# Shaping a minibinder against GldH

The target is GldH, a gliding motility lipoprotein from a Flavobacteriales bacterium. Its binding site spans several β-strands and their neighbouring loops.

Target sequence: MTNRHVFITALVTLTLFVSSCDQEQFFFEAKVIEQGEWPLDYSPFFSFNTTDTSSYLDFYLDIRNNEKYRYRNIYTFIDMTFPNGRQLKDTIHFPNMATSDGAWTGKGIGGSYDNSILYKSRKKLPLPGDYKIKVTHAMRDTVLVGIEKVGIHIDLHNAK

The starting 63-residue minibinder: QEEEEEEEEFQEYLEWLKKVYEKLGDPEKGKEYVKLMKKIHKKIKKNGPNKLYYASSDDDDFQ

This is the structural model for those sequences.
Amino acid sequence: MTNRHVFITALVTLTLFVSSCDQEQFFFEAKVIEQGEWPLDYSPFFSFNTTDTSSYLDFYLDIRNNEKYRYRNIYTFIDMTFPNGRQLKDTIHFPNMATSDGAWTGKGIGGSYDNSILYKSRKKLPLPGDYKIKVTHAMRDTVLVGIEKVGIHIDLHNAK
Amino acid sequence: QEEEEEEEEFQEYLEWLKKVYEKLGDPEKGKEYVKLMKKIHKKIKKNGPNKLYYASSDDDDFQ
Repeated sequence: MTNRHVFITALVTLTLFVSSCDQEQFFFEAKVIEQGEWPLDYSPFFSFNTTDTSSYLDFYLDIRNNEKYRYRNIYTFIDMTFPNGRQLKDTIHFPNMATSDGAWTGKGIGGSYDNSILYKSRKKLPLPGDYKIKVTHAMRDTVLVGIEKVGIHIDLHNAK
Repeated sequence: QEEEEEEEEFQEYLEWLKKVYEKLGDPEKGKEYVKLMKKIHKKIKKNGPNKLYYASSDDDDFQ
């Protein structure tokens, strides 16, 4: 009975500390690439609805590769459709899926590696409504081998 | 020289990309992607291949 108050106090303190470190996430979704084989004509699709046009946002492309991936870099096309039907097409070159020695730079163990690539920073959405994002690989392969997951996450950027 | 070989490989990639999107029935998307890849290639030639590069179809991407 004497340690019960110390345990409860420690547990509450730990819980509050962990809660204060939470990220402010606006959107997150990832799509599994079947068999780790990404066809050029398959574009993972992401959508969200919002009324928030005042927050500053950071946009990330999330890519999970495995040991079968044959390149150090990756090119992707990212197509965004705004609520008014306007389209914006982006291309990203990310140079470091692996180091020059061939070591994977993504986070993980056991043959799968998560890469998070900031491609837009401190952007406000110009319109309320439905947004759509499609991601397409831009490598010189009709089927890109060694990609297990493709995702988008968007975080609130701290205003400065 | 190596620079000439890299440029030839890049031009072959652009032709391949254009042909692929013609086969997919979306040649206008292919043209736009070719333009974006040219923007990226120009940045790579200027600043080297070991950096993150970004190119957009619109100069004011969120207007």

The binder's short strand pairs with the target backbone around Thr91 and His93. Its two helices cover target Tyr75, Phe77 and the Arg140 loop, while its tail reaches target Arg86 and Lys123. All structures and binding effects here are computed, and would need experiments to confirm them.

Each design makes several swaps in the parent, the best design so far, so individual effects can only be inferred.

## The second helix and the paired strand

After I40Q+I44K+A55Y, does the binder hold GldH more or less avidly? Far less avidly, the prediction says. Binder Tyr55 reaches target Lys120 but loses alanine's backbone hydrogen bond to Thr91. Binder Lys44 only grazes target Tyr75 and His93, where isoleucine nestles. Disturbed strand pairing and looser packing may both contribute.

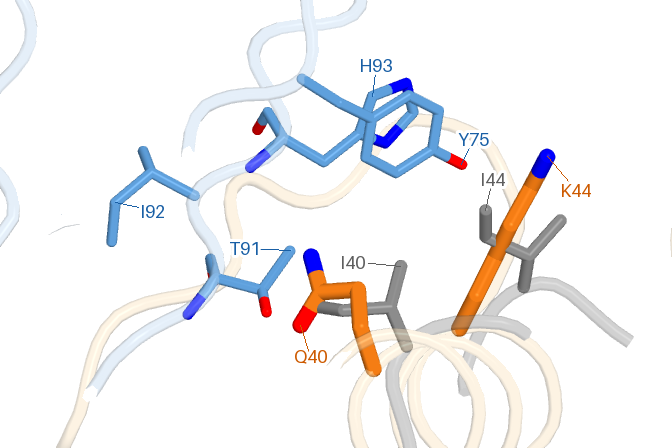
I40Q and I44K beside target Tyr75, Thr91 and His93, with old side chains gray, new ones orange and target residues blue. Here and below, any dashes link polar atoms that lie close in one sampled model; the text counts only contacts that most of the models share.

Would trading the parent for L24M+L52Q+A55V improve our hit? Yes, a predicted improvement, and this becomes the parent. Binder Val55 keeps the backbone bond to target Thr91 and adds packing there, plausibly because branched valine suits a strand. Binder Gln52 exchanges leucine's contact with target Ile117 for a hydrogen bond to the Leu118 backbone. Binder Met24, like leucine, rests against target Asp41.

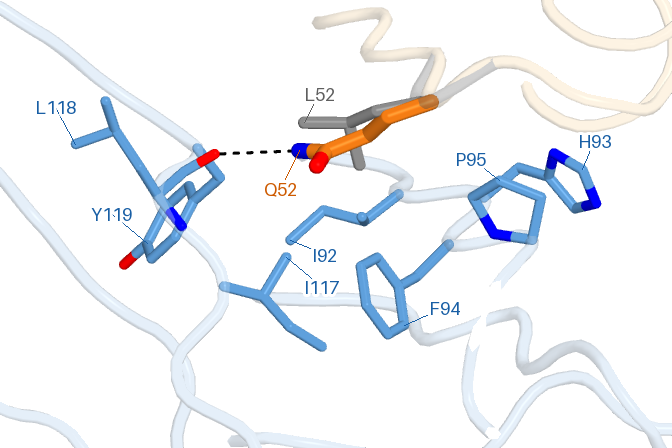
L52Q near target Phe94, Ile117 and Leu118.

Does Y21N+M24I+L36F compromise recognition of GldH? Yes, modelled recognition suffers badly. Binder residue 36 moves from target Lys89 to Thr91, and binder Glu32 loses its salt bridge to that lysine. Binder Ile24 scarcely reaches target Asp41, and Asn21 lacks even tyrosine's faint contacts. The rigid phenyl ring may unsettle the helix's fit.

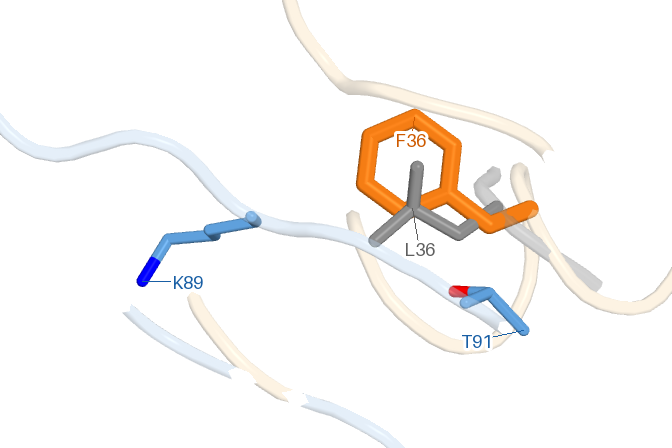
L36F with target Lys89 and Thr91.

What is the net effect on binding of I40M+I44Q+Y54T? A computed gain, so these swaps are carried forward too. Binder Gln44 hydrogen-bonds to target Tyr75 and His93, polar rings that isoleucine only leans against. Binder Thr54 gives up tyrosine's hydrogen bonds to target Asp90 and Lys120 for one to the Tyr119 backbone, while binder Met40 keeps isoleucine's partners. The new bonds may explain the gain.

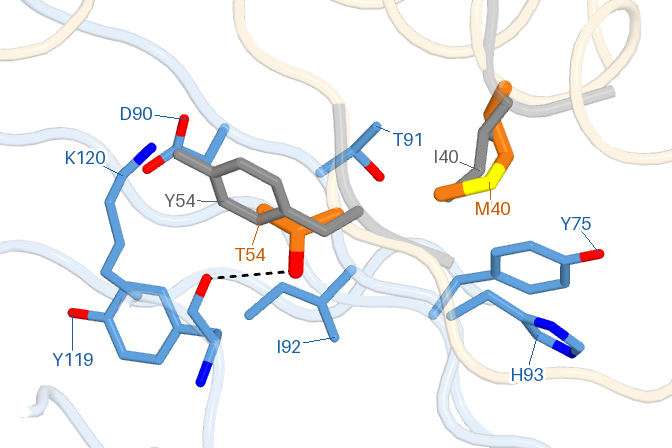
Y54T and I40M among target Asp90, Thr91, His93 and Tyr119.

## The helical face and the tail

Is Y13L+E32A+F62E positive, negative or null for affinity? Strongly negative, by prediction. Binder Leu13 lacks tyrosine's hydrogen bond to the target Ala138 backbone, and binder Ala32 cannot pair with target Lys89. Binder Glu62 abandons the largely hydrophobic patch around target Phe59, Met80 and Phe82. The whole binder also shifts, and this design alone cannot tell us which loss matters.

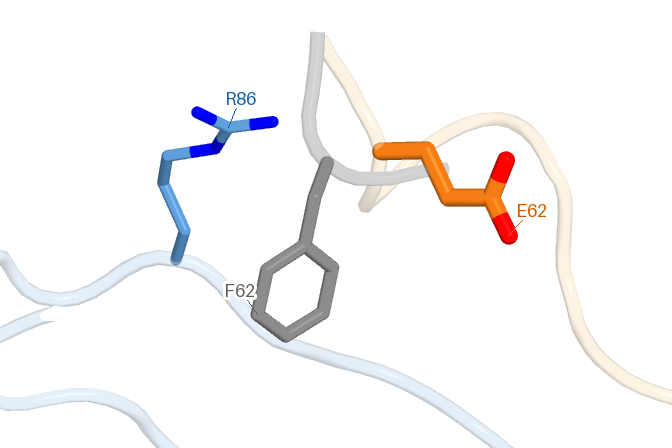
F62E near target Arg86, with the old binder laid onto the new pose.

Would E12Y+Y33H+S56E give us a better hit? No, a predicted setback. Binder residue 12 loses its salt bridge to target Arg140, and binder His33 still meets target Phe77 but misses Asp79. Binder Glu56 pairs with target Lys120, yet puts negative charge beside Asp90, where serine offers a hydrogen bond. Repulsion probably adds to the cost.

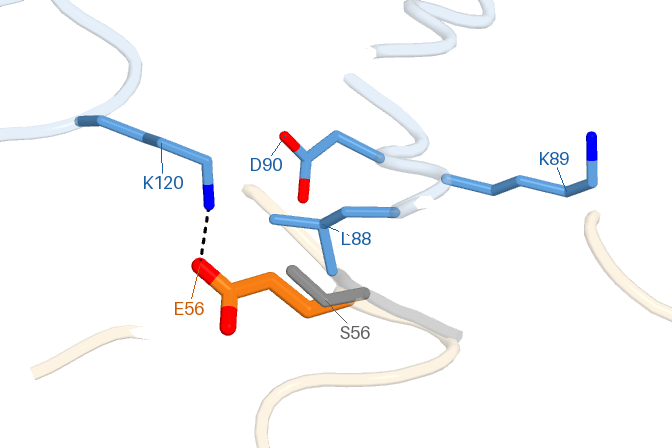
S56E beside target Asp90 and Lys120.

Following E12Y+Y33N+Q44S, how does the binder compare with the parent? It is expected to bind far worse. The salt bridge to target Arg140 gives way to simple packing. Binder Asn33 and Ser44 appear too short to keep the parent's hydrogen bonds, to target Asp79 and to Tyr75 and His93 respectively.

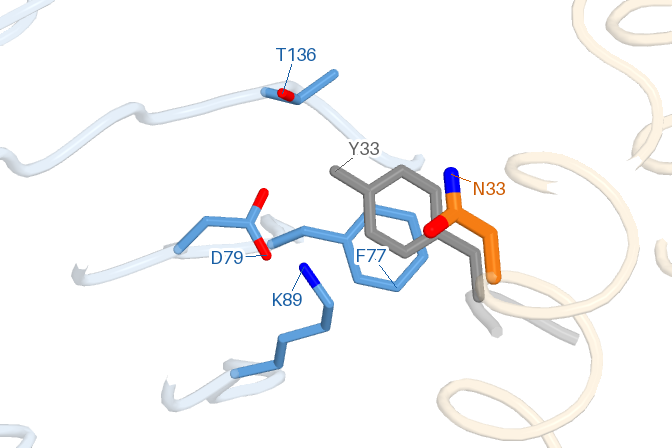
Y33N with target Phe77 and Asp79.

Does L17I+V55N+D61V make binding more or less avid? Much less avid, in the model. Binder Ile17 lets go of target Phe77, and binder Asn55 keeps the backbone bond to target Thr91 without valine's packing. Binder Val61 settles against target Phe82 and Arg86 but, being uncharged, forfeits aspartate's salt bridges to Lys120 and Lys123.

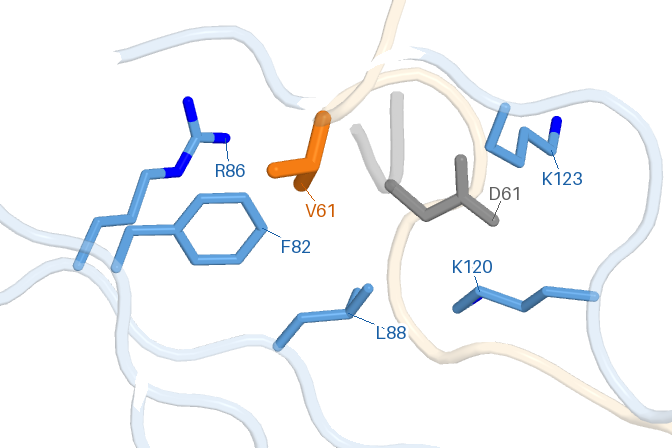
D61V among target Phe82, Arg86, Lys120 and Lys123.

Would moving to E2S+Q44I+S57L improve our hit? No, it is predicted to be a lateral change, and the parent stays. Binder residue 2 has no lasting target contact either way, and binder Leu57 preserves the backbone pairing with target Lys89. Binder Ile44 trades hydrogen bonds for packing against target Tyr75 and His93, suggesting that glutamine alone does not explain the earlier gain.

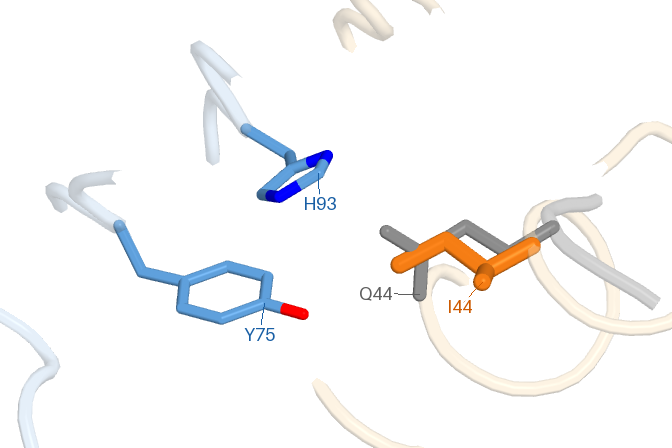
Q44I beside target Tyr75 and His93.

Is recognition compromised by W16Y+Y33S+Q44R? Yes, severely, according to the prediction. Binder Tyr16 leaves tryptophan's place against target Arg140 and Asp141 for Leu40 and Thr142. Binder Ser33 bonds to target Lys89 instead of Asp79, and binder Arg44 touches target His93 without glutamine's hydrogen bonds. The new contacts apparently cannot replace the old.

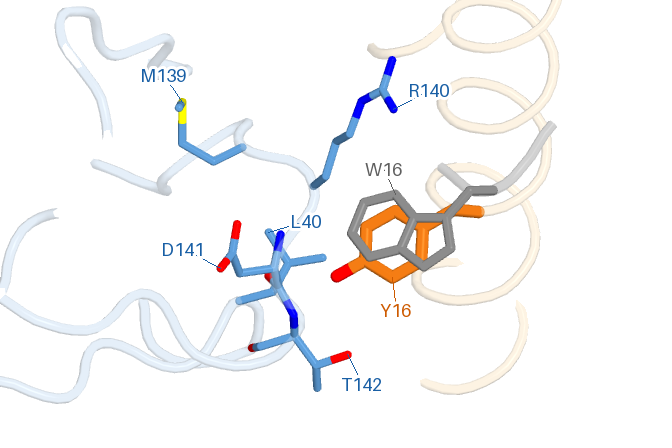
W16Y near target Leu40, Arg140, Asp141 and Thr142.

## The loops and the strand between them

What does N50D+K51M+D58N do to binding overall? No net effect is computed, so the parent is kept. Binder residue 50 stays at the fringe, and residue 51 bonds to target His93 through its backbone, which methionine also supplies. Binder Asn58 loses the salt bridge to target Arg86, which therefore looks dispensable here.

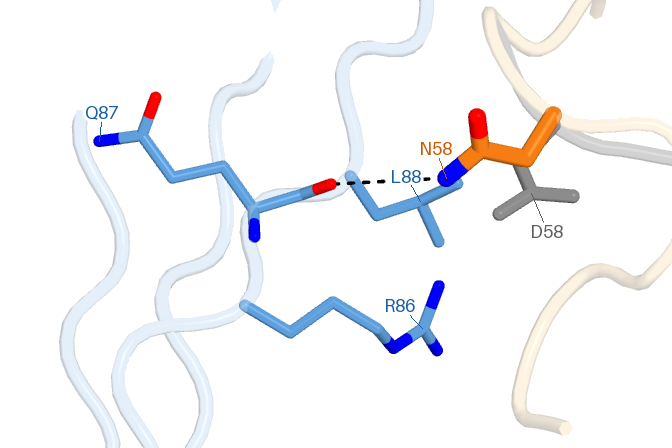
D58N alongside target Arg86, Gln87 and Leu88.

How would you rate E32Q+P49N+D58E for affinity? Negative, as modelled. Binder Gln32 still touches target Lys89 but has no charge to pair with it. Binder Glu58 trades the salt bridge to target Arg86 for a backbone bond to Lys89. Binder Pro49 hardly meets the target, though replacing it might loosen its loop.

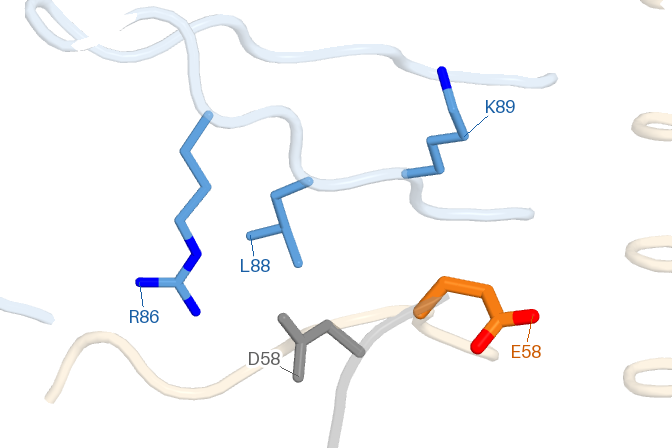
D58E with target Arg86, Leu88 and Lys89.

With Y53T+V55W+D61Y, how does the binder measure up to the parent? It is predicted to bind worse. Binder Thr53 and Trp55 maintain the strand pairing, but valine's packing against target Thr91 disappears. Binder Tyr61 finds target Phe82, Asn84 and Pro126 at the expense of aspartate's salt bridges. Farther off, binder Tyr33 loses target Asp79.

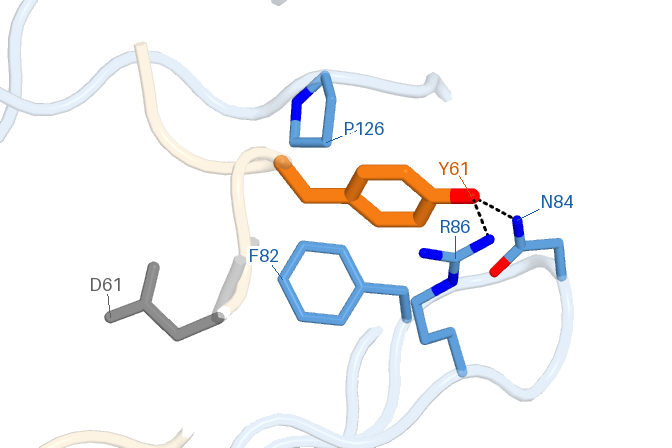
D61Y near target Phe82, Asn84, Arg86 and Pro126, with the old binder laid onto the new pose.

After M37N+S56R+S57Y, is GldH bound more or less avidly? Far less avidly, by prediction. The binder cannot be placed reliably, so contacts offer no explanation. In the parent, Met37 lies against target Tyr75, Phe77 and Thr91, and binder Ser56 bonds to target Asp90 and Lys120. Polar asparagine and long, positive arginine may suit those places poorly.

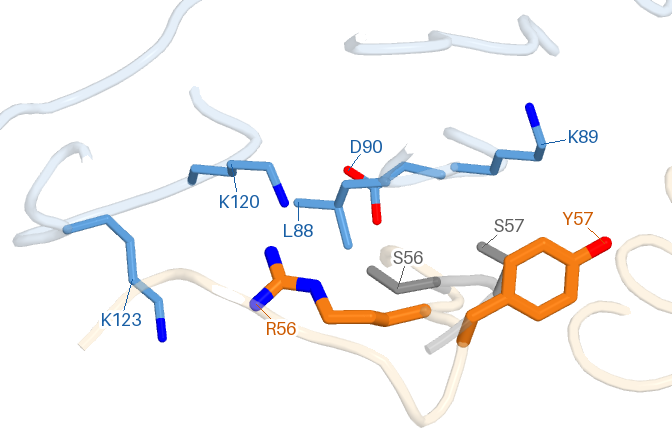
S56R and S57Y with target Lys89, Asp90 and Lys120.

Would Y33K+T54H+S56N be an improvement on the parent? No, a large computed setback. Binder Lys33 forms a salt bridge with target Asp79, and binder His54 adds a hydrogen bond to target Asp90. However, binder Asn56 loses serine's hydrogen bonds, and binder Leu17 and Leu36 lose packing. A complementary charge may be a poor substitute for tyrosine's ring.

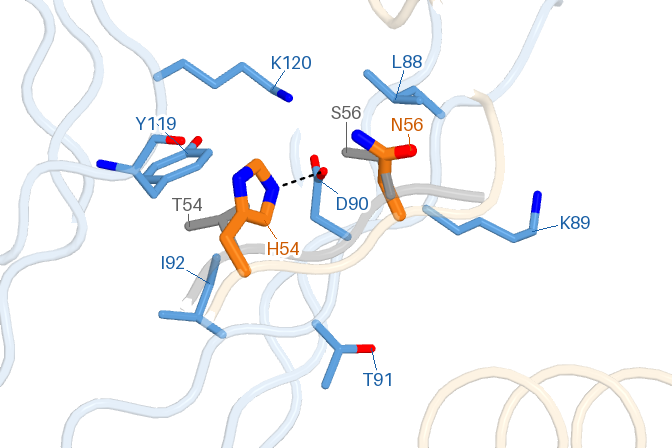
T54H and S56N among target Asp90, Ile92, Tyr119 and Lys120.

## The first helix and the edges of the site

Does E12Q+W16Q+Y33V impair recognition? Yes, predicted recognition falls sharply. Binder Gln16 hydrogen-bonds to target Arg140, but that arginine loses both the glutamate's charge and the tryptophan's broad cover. Binder Val33 retains contact with target Phe77 while offering Asp79 no hydroxyl.

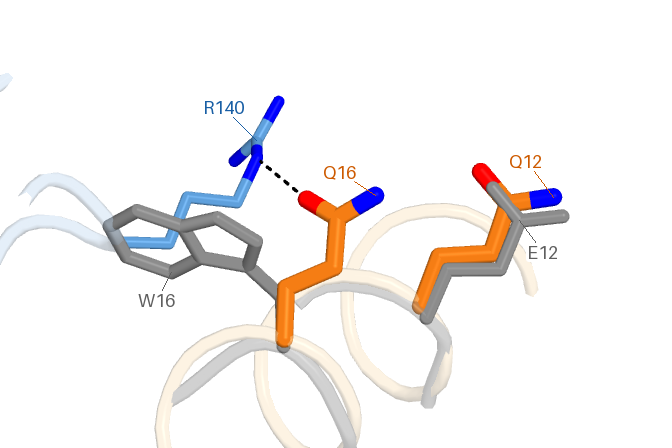
W16Q and E12Q beside target Arg140, with the old binder laid onto the new pose.

What is the net result of E8K+S57L+F62E? Essentially no change in computed binding, and the parent stays. Binder residue 8 remains off the interface, and binder Leu57 again pairs with the backbone of target Lys89. Glu62 loses all of the binder phenylalanine's packing with no evident penalty, which the contacts do not explain. The earlier loss with Y13L+E32A+F62E therefore more likely involves binder position 13, 32 or both.

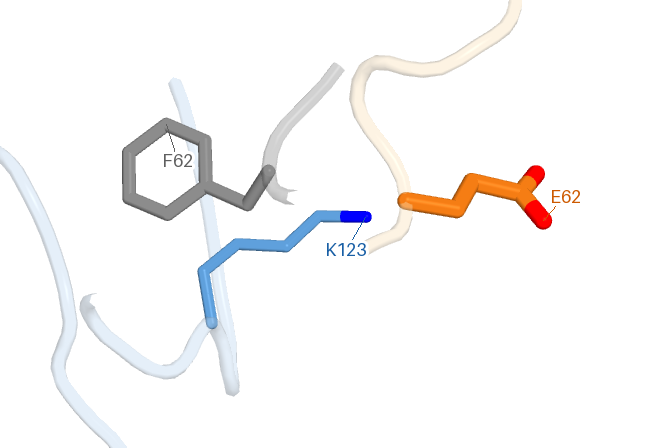
F62E near target Lys123, with the old binder laid onto the new pose.

## The whole interface

The best design carries L24M+L52Q+A55V and I40M+I44Q+Y54T, and is predicted to bind far better than the start.

Its sequence: QEEEEEEEEFQEYLEWLKKVYEKMGDPEKGKEYVKLMKKMHKKQKKNGPNKQYTVSSDDDDFQ

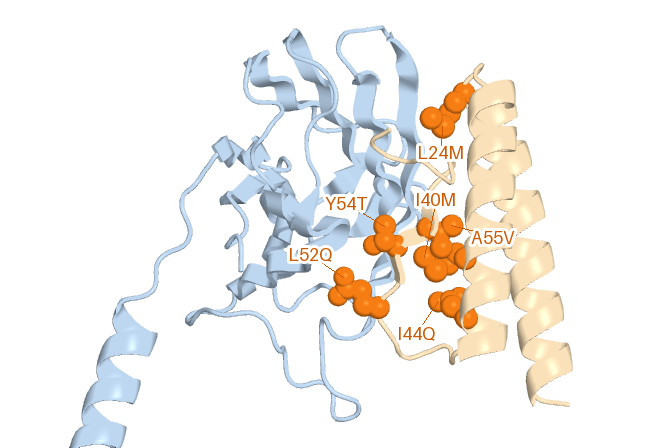
The final complex, with the target pale blue, the binder pale orange and side chains that differ from the start as orange spheres.

The predictions favor a binder whose backbone pairs with target Lys89, Thr91 and His93. Compact side chains suit this strand: Thr54 and Ser56 for hydrogen bonds, and Val55 for packing. Just before it, binder Gln52 reaches the target backbone.

On the helices, they favor binder Tyr33, with its ring on target Phe77 and a hydrogen bond to Asp79. Every design replacing it fares worse, though always alongside other swaps. They also favor binder Glu12, Tyr13 and Trp16 around target Arg140, binder Glu32 opposite target Lys89, and leucine or methionine at binder positions 17, 24, 36, 37 and 40. Either glutamine or isoleucine appears to serve at 44.

The predictions argue against removing those helical acids and aromatics, placing bulky or charged residues at binder positions 55 and 56, or giving up binder Asp61 beside target Lys120 and Lys123. The side chains at binder positions 51, 57 and 62 seem more forgiving, even where they look well packed.